# A Three-Helix Binder on a Glucuronosyltransferase: Worked Steps

One lysine stands out on this target: the binder reaches it through the backbone of three of its own residues, clustered where its first helix gives way to a loop. The target is a glucuronosyltransferase from Hyphomicrobiales, and the binder is a small protein of 82 residues. Every structure and every binding outcome below is computed; nothing here has been measured in a laboratory.

Target sequence: MIVVTVGTQLPFDRLIKMIDEIAPSLDEEIFAQVGVSTYQPQNMQFSATVDPIDFDRKLKECSVIIAHAGIGTVLKAYKYAKPIILVPRLSSMGEHRNDHQLATVSQLRQRPGIYIAETQEELSDLLNQSLEVVKSTEDTKVSQLRLKTYVRETILKMIA

Starting binder: QNSRKFSKSFRKFLRKLLRILDKHEEEDDLDWEVAIFDAIDEFEDYLDDSDVFPPLFDDEGDDGEAFDELDFKFSQKFIEYL

Co-folded model of the target and the binder:
């Protein structure tokens, strides 16, 4: 099963439409968390909201994740060792107030298991090939302490 | 003295991030990282629902600039550890 998420707070009708149009050509079932998006899919299963435990289970069992380009979704791909296709939100199309998701995909473009699609053709091409899973290279205990320290210090400087 | 003025919502967001760190202090999995960025994405969506993030006491937009700085720093740093 292919799992699609656009989050719960912002519409992303462009992504949902692209997936819906590709879906008839795919042999796999698709489930989309569409959030507050207004487009009504014709060729896939969808829900505005999904119970967090059920959604987490869908991510664990999926063949590929398709998502907006948020780091949170990328982290979930690493947690479950899944391939992920990122479609960045664009400020020029009113999908976001800035282009931070473009910056995110620029930094991630070369990593194993992370794929970027900006057009329906690119997305379709990726869905018709075998995708490798993401691979972490870090020692989690030492790296986790360093990262937690950095995050805490950064927040405390802002509050101070 | 801190000269920046942050909204109640932004301060609540920062405290939420600290609580996530405290809850996961002894954990070495991705759950805290996921929780941090879920909170960042949720607050970013809140900002995007409003045309202007009005300052309570001036026109500088401290919340927006501070959020953009935090989002940029955290995104770059977390990618380093992937």
């Amino acid at each position: 099963m292919i799992v699609v998420t656009v989050g719960t707070q912002l519409p992303f009708d462009r992504l949902i439409k692209m997936i819906d149009e590709i879906a008839p050509s795919l042999d796999e079932e698709i489930f989309a968390q569409v959030g507050v998006s207004t487009y009504q899919p014709q060729n896939m299963q969808f829900s505005a909201t999904v119970d967090p435990i059920d959604f987490d289970r869908k991510l664990k069992e999926c063949s590929v994740i398709i998502a907006h380009a948020g780091i949170g979704t990328v982290l979930k791909a690493y947690k479950y060792a899944k391939p992920i296709i990122l479609v960045p939100r664009l400020s020029s199309m009113g999908e976001h107030r800035n282009d931070h998701q473009l910056a995110t995909v620029s930094q991630l473009r070369q990593r194993p298991g992370i794929y970027i699609a900006e057009t329906q053709e690119e997305l379709s091409d990726l869905l018709n090939q075998s995708l490798e899973v993401v691979k972490s290279t870090e020692d989690t205990k030492v790296s986790q302490l360093r990262l937690k320290t950095y995050v805490r210090e950064t927040i405390l400087k802002m509050i101070a | 003295q801190n000269s920046r003025k942050f909204s109640k919502s932004f301060r609540k967001f920062l405290r939420k991030l600290l609580r996530i760190l405290d809850k996961h202090e002894e954990e070495d999995d991705l759950d805290w990282e996921v929780a941090i960025f879920d909170a960042i994405d949720e607050f970013e969506d809140y900002l995007d629902d409003s045309d202007v993030f009005p300052p309570l006491f001036d026109d500088e937009g401290d919340d927006g600039e501070a959020f953009d700085e935090l989002d940029f720093k955290f995104s770059q740093k977390f990618i380093e550890y992937l």

The lysine is the target's Lys148, met by the backbone of the binder's His24, Glu25 and Glu27. Around it lies a mostly greasy helical surface, including the target's Leu75, Val151, Ile155 and Met158, edged with charged residues such as Arg97 and Arg152. In each step, mutations are made to the best design so far, called the parent. Try to predict each outcome before reading the result.

## Step 1: leucine in place of Phe67, alanine in place of Leu70

Both residues sit on the binder's third helix. Phe67 only grazes the target's Arg97, while Leu70 rests against Met158. Should we expect this double variant to bind the target worse than the parent?

Result: Yes, it is predicted to bind worse, and the parent stays. Leu67 has no steady partner on the target, and Ala70 still meets Met158. The smaller alanine probably covers less greasy surface, but the two mutations cannot be judged separately.

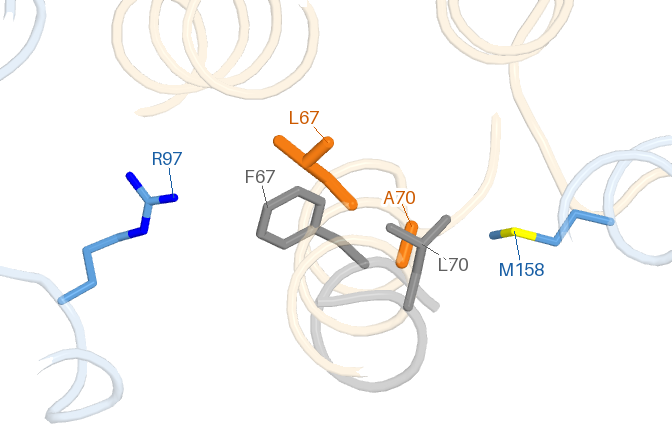
Leucine in place of Phe67 and alanine in place of Leu70, with the old side chains gray, the new ones orange and the target's Arg97 and Met158 blue. Each close-up shows one of several predicted models, with close polar atoms joined by dashes; the description keeps to bonds found in a majority of the models.

## Step 2: aspartate in place of Leu21

Leu21, near the end of helix 1, lies against the target's Lys148, Val151 and Arg152. Is this mutation affinity-enhancing, affinity-reducing or affinity-neutral?

Result: Affinity-reducing by prediction, and by a large margin. The parent stays. Asp21 finds no steady contact, the backbone hydrogen bonds from Glu25 and Glu27 to Lys148 disappear, and so does Trp32's hydrogen bond to the target's Gln144. A likely reason is that a short, charged side chain cannot replace leucine's nonpolar contact, even with positive charges nearby.

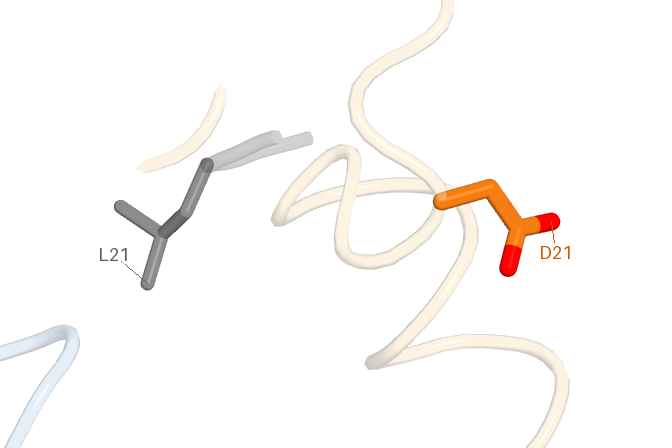
Aspartate in place of Leu21, with the old binder laid onto the new pose; no target residue is close enough to be drawn.

## Step 3: serine in place of Leu18, tyrosine in place of Lys77

Leu18 on helix 1 covers the target's Ile155 and Leu156. Lys77 on helix 3 lies along Leu147 and Tyr150. Does this pair of mutations raise binding?

Result: It doesn't; predicted binding falls far below the parent, which stays. Ser18 just brushes Ile155, and the binder's Phe74 loses its contact with that same residue. Tyr77 keeps both of Lys77's partners. The contacts point towards the small, polar serine as the likelier problem, but the pair was never split.

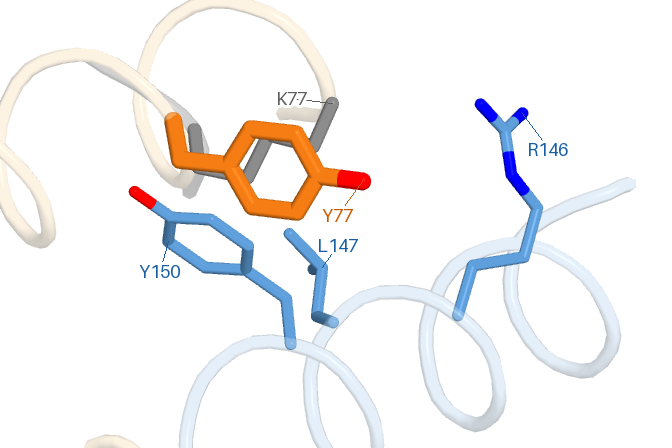
Tyrosine in place of Lys77, beside the target's Arg146, Leu147 and Tyr150.

## Step 4: glutamate in place of Asp29

Asp29 lies in the loop between helices 1 and 2, where it makes slight contact with the target's Gln144. Does the variant lose affinity for the target?

Result: No, affinity is predicted to be about the same, and the parent stays. Glu29 has no steady contact. Nearby, Glu27 loses its backbone hydrogen bond to Lys148, Leu30 leaves Tyr78 and Trp32 leaves Val151. Those losses would suggest some harm, so the contacts don't explain the flat outcome. The mutation itself keeps the negative charge and adds only a little length.

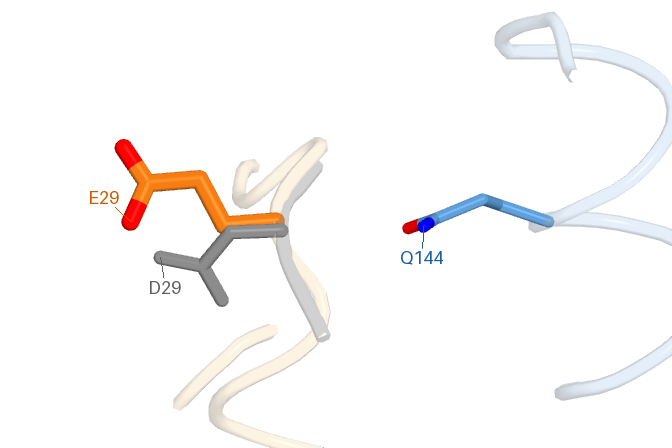
Glutamate in place of Asp29, near the target's Gln144.

## Step 5: methionine in place of Leu47, phenylalanine in place of Asp49

These residues are close together on helix 2. Leu47 grazes the target's Arg97, and Asp49 grazes Leu10. Rate the double mutation as positive, negative or null for affinity.

Result: Null, most likely; the prediction is level with the parent, which stays. Neither new side chain holds a steady contact, although the binder's Gln76 gains a hydrogen bond to the target's Gln107. With so little touching the target before or after, a flat outcome is plausible.

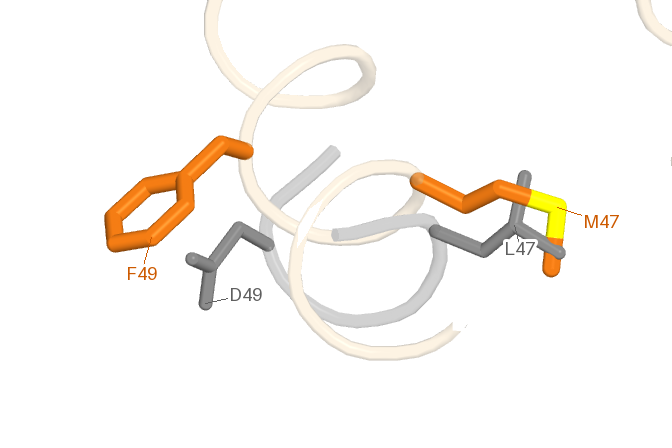
Methionine in place of Leu47 and phenylalanine in place of Asp49, with the old binder laid onto the new pose; no target residue is close enough to be drawn.

## Step 6: methionine in place of Phe37, tyrosine in place of Phe67

Phe37 on helix 2 nestles against the target's Ile71 and Leu75. Phe67 on helix 3 again has only its light touch on Arg97. Should this variant bind worse than the parent?

Result: No, it is predicted to bind better. Both mutations are carried forward, making this the new parent. Met37 keeps Ile71 but not Leu75, and Tyr67 still only grazes Arg97. Elsewhere, the binder's Ala66 reaches Met158 and Leu82 reaches Leu75. The contacts don't clearly account for the gain, and neither mutation can claim it alone.

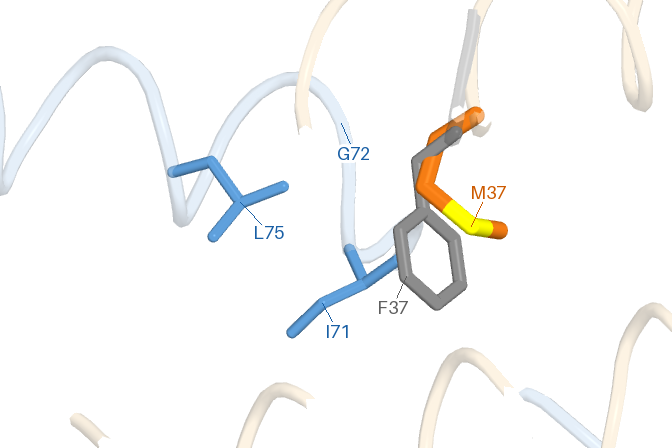
Methionine in place of Phe37, beside the target's Ile71, Gly72 and Leu75.

## Step 7: glutamine in place of Leu21

In the new parent, Leu21 lies against the target's Val151 and Arg152. Glutamine is polar but uncharged. Is it affinity-enhancing, affinity-reducing or affinity-neutral here?

Result: Affinity-reducing, according to the prediction; the parent stays. Gln21's side chain hydrogen-bonds to the backbone of Lys148 and touches Lys148 and Arg152, but Val151 is lost. The new hydrogen bond probably doesn't repay the lost nonpolar contact.

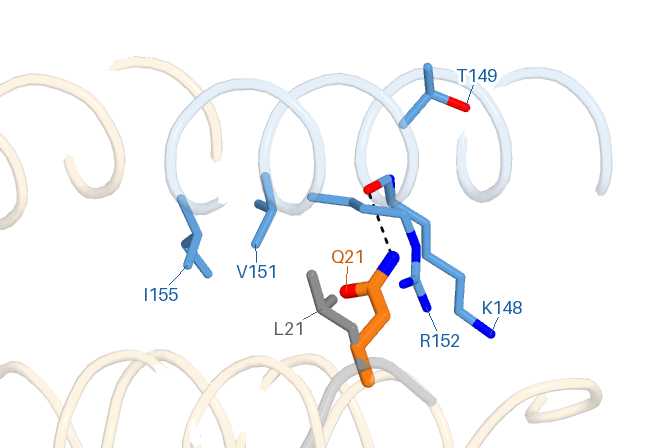
Glutamine in place of Leu21, among the target's Lys148, Thr149, Val151, Arg152 and Ile155.

## Step 8: methionine in place of Leu17, methionine in place of Tyr81

Leu17 on helix 1 meets the target's Ile155. Tyr81, near the end of helix 3, spans Ser143, Arg146 and Leu147. Does this double mutation raise binding?

Result: It doesn't; it is predicted to lower it, and the parent stays. Met17 keeps Ile155, whereas Met81 keeps Ser143 and Leu147 but drops Arg146. Losing the aromatic ring may matter, though the pairing leaves that open.

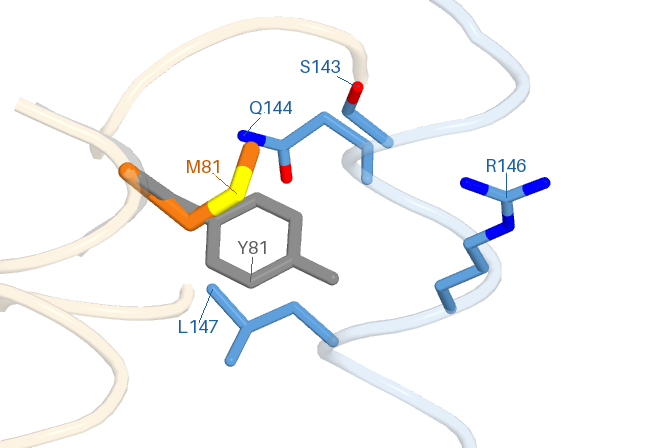
Methionine in place of Tyr81, near the target's Ser143, Gln144, Arg146 and Leu147.

## Step 9: alanine in place of Lys73

Lys73 on helix 3 makes only slight contact with the target's Tyr150. Does the variant lose affinity?

Result: No, predicted affinity is about the same, and the parent stays. Ala73 touches Tyr150 just as lightly. Glu69 loses Met158, while Leu82 gains a backbone hydrogen bond with the target's Thr137. The long, charged side chain was apparently contributing little.

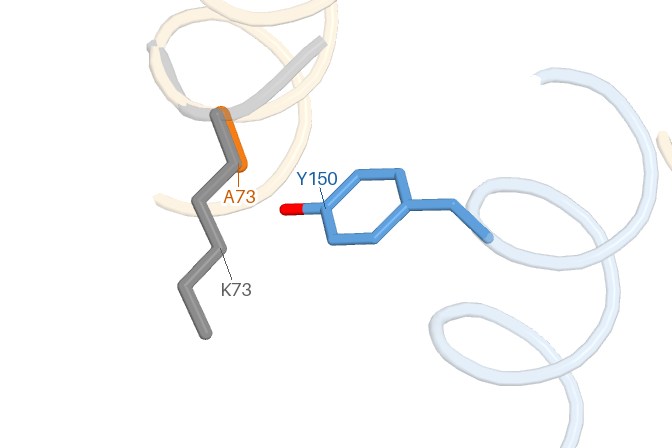
Alanine in place of Lys73, near the target's Tyr150.

## Step 10: asparagine in place of Met37

Met37, inherited from step 6, rests against the target's Ile71. Rate asparagine here as positive, negative or null for affinity.

Result: Negative, most likely, with a large predicted drop. The parent stays. Asn37 has no steady contact and the binder shifts on the target. The backbone hydrogen bonds from His24 and Glu25 to Lys148 vanish, while a new salt bridge joins the binder's Asp59 to Arg97. A polar side chain is probably a poor match for the nonpolar Ile71.

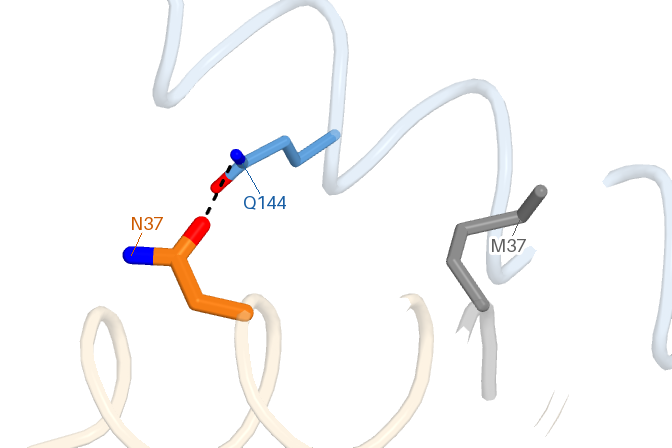
Asparagine in place of Met37, with the old binder laid onto the new pose and the target's Gln144 drawn.

## Step 11: leucine in place of Ala66

Ala66, at the start of helix 3, sits against the target's Met158. Should the larger leucine variant bind worse than the parent?

Result: Yes, it is predicted to bind worse, and the parent stays. Leu66 merely skims Met158, and Tyr81 loses Arg146. More nonpolar surface doesn't help here, possibly because the bulk fits poorly.

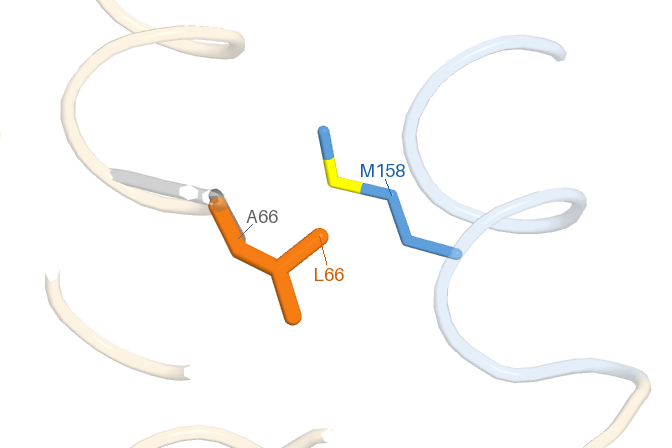
Leucine in place of Ala66, near the target's Met158.

## Step 12: phenylalanine in place of Leu70, leucine in place of Phe78

Leu70 touches the target's Met158. Phe78, further along helix 3, covers Leu75, Leu147 and Val151. Is the pair affinity-enhancing, affinity-reducing or affinity-neutral?

Result: Affinity-reducing, with a large predicted loss; the parent stays. Phe70 adds Ile155 to Met158. Leu78 gains Ile71 but gives up Val151, and the binder's Leu30 lets go of Leu75, Tyr78 and Lys79. Exchanging the sizes of two nonpolar residues may disturb the fit, but the blame cannot be divided.

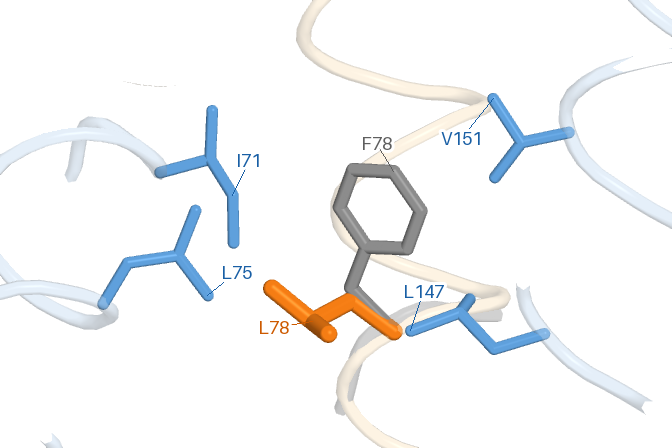
Leucine in place of Phe78, among the target's Ile71, Leu75, Leu147 and Val151.

## Step 13: tyrosine in place of Asp48

Asp48 on helix 2 lightly touches the target's Leu10 and Arg97. Does tyrosine raise binding?

Result: It does, by prediction, so Tyr48 is carried forward in a new parent. It covers Gln9 and Leu10 and hydrogen-bonds to Arg97, while the binder's Phe53 also meets Arg97. Tyrosine likely suits this mixed patch because it offers both an aromatic ring and a polar group.

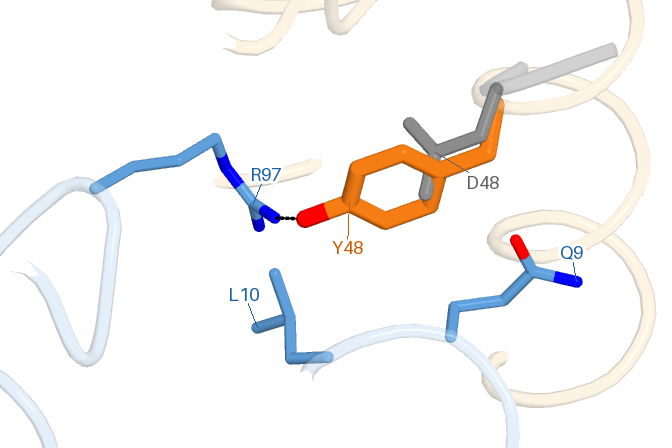
Tyrosine in place of Asp48, with the old binder laid onto the new pose, near the target's Gln9, Leu10 and Arg97.

## Step 14: glutamine in place of Trp32, lysine in place of Ala66

Trp32 on helix 2 hydrogen-bonds to the target's Gln144 and covers Leu147, Lys148 and Val151. Ala66 still meets Met158. Does this variant lose affinity?

Result: Yes, a large loss is predicted, and the parent stays. Gln32 barely reaches Lys148, and the backbone hydrogen bonds from His24 and Glu27 to that lysine go too. Lys66 keeps Met158. Losing tryptophan's broad aromatic surface is a likely cause, though lysine may contribute.

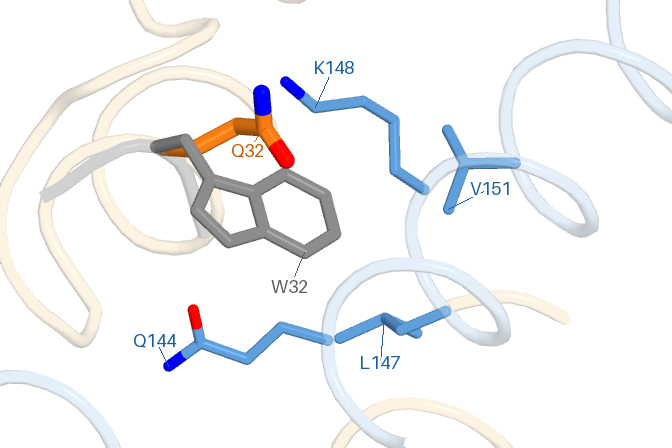
Glutamine in place of Trp32, near the target's Gln144, Leu147, Lys148 and Val151.

## Step 15: glutamate in place of Leu21, glutamate in place of Val34

Leu21 lies against the target's Lys148, Val151 and Arg152. Val34 on helix 2 touches Lys76. Rate the pair as positive, negative or null for affinity.

Result: Negative, most likely, and strongly so in the prediction. The parent stays. Glu21 forms a salt bridge with Arg152 but loses Lys148 and Val151. Glu34 forms salt bridges with Lys76 and Lys79 and touches Leu75. The backbone hydrogen bonds from Glu25 and Glu27 to Lys148 are lost. The new charge pairs evidently don't compensate in the model, though the two mutations remain entangled.

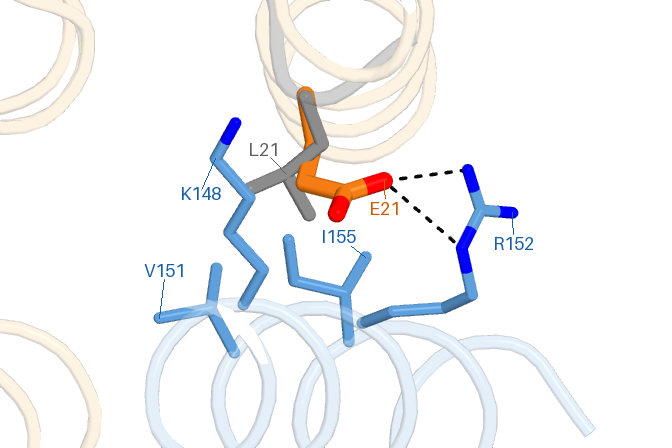
Glutamate in place of Leu21, near the target's Lys148, Val151, Arg152 and Ile155.

## The design that stands

The best design overall is the parent from step 13. It carries Met37, Tyr48 and Tyr67, and is predicted to bind better than the starting binder.

Final binder: QNSRKFSKSFRKFLRKLLRILDKHEEEDDLDWEVAIMDAIDEFEDYLYDSDVFPPLFDDEGDDGEAYDELDFKFSQKFIEYL

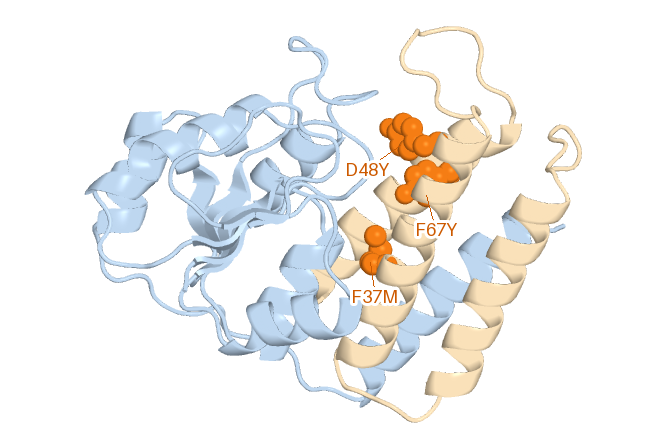
The whole final complex, with the target pale blue, the binder pale orange and the side chains that differ from the start shown as orange spheres.

## What this target wants from a binder

The predictions favor a nonpolar side chain at binder position 21, facing Lys148, Val151 and Arg152. Aspartate and glutamine each do worse there alone, and glutamate does worse alongside a second mutation. Position 37, facing Ile71, also wants a nonpolar residue: methionine belongs to a favorable pair, while asparagine alone is strongly unfavorable.

Position 48 favors tyrosine over aspartate beside Gln9, Leu10 and Arg97. Position 66 seems to want something small, since leucine alone does worse; lysine's part in its failed pair is unclear.

Leu18, Trp32 and Phe78 look like residues to keep, but each was changed only together with another. The same doubt covers Leu17, Leu70 and Tyr81. Positions 29 and 73, which barely meet the target, tolerate the single changes tried.

Above all, avoid trading buried nonpolar contact for a new polar one. At position 21, neither a hydrogen bond nor a salt bridge is predicted to make up for the leucine.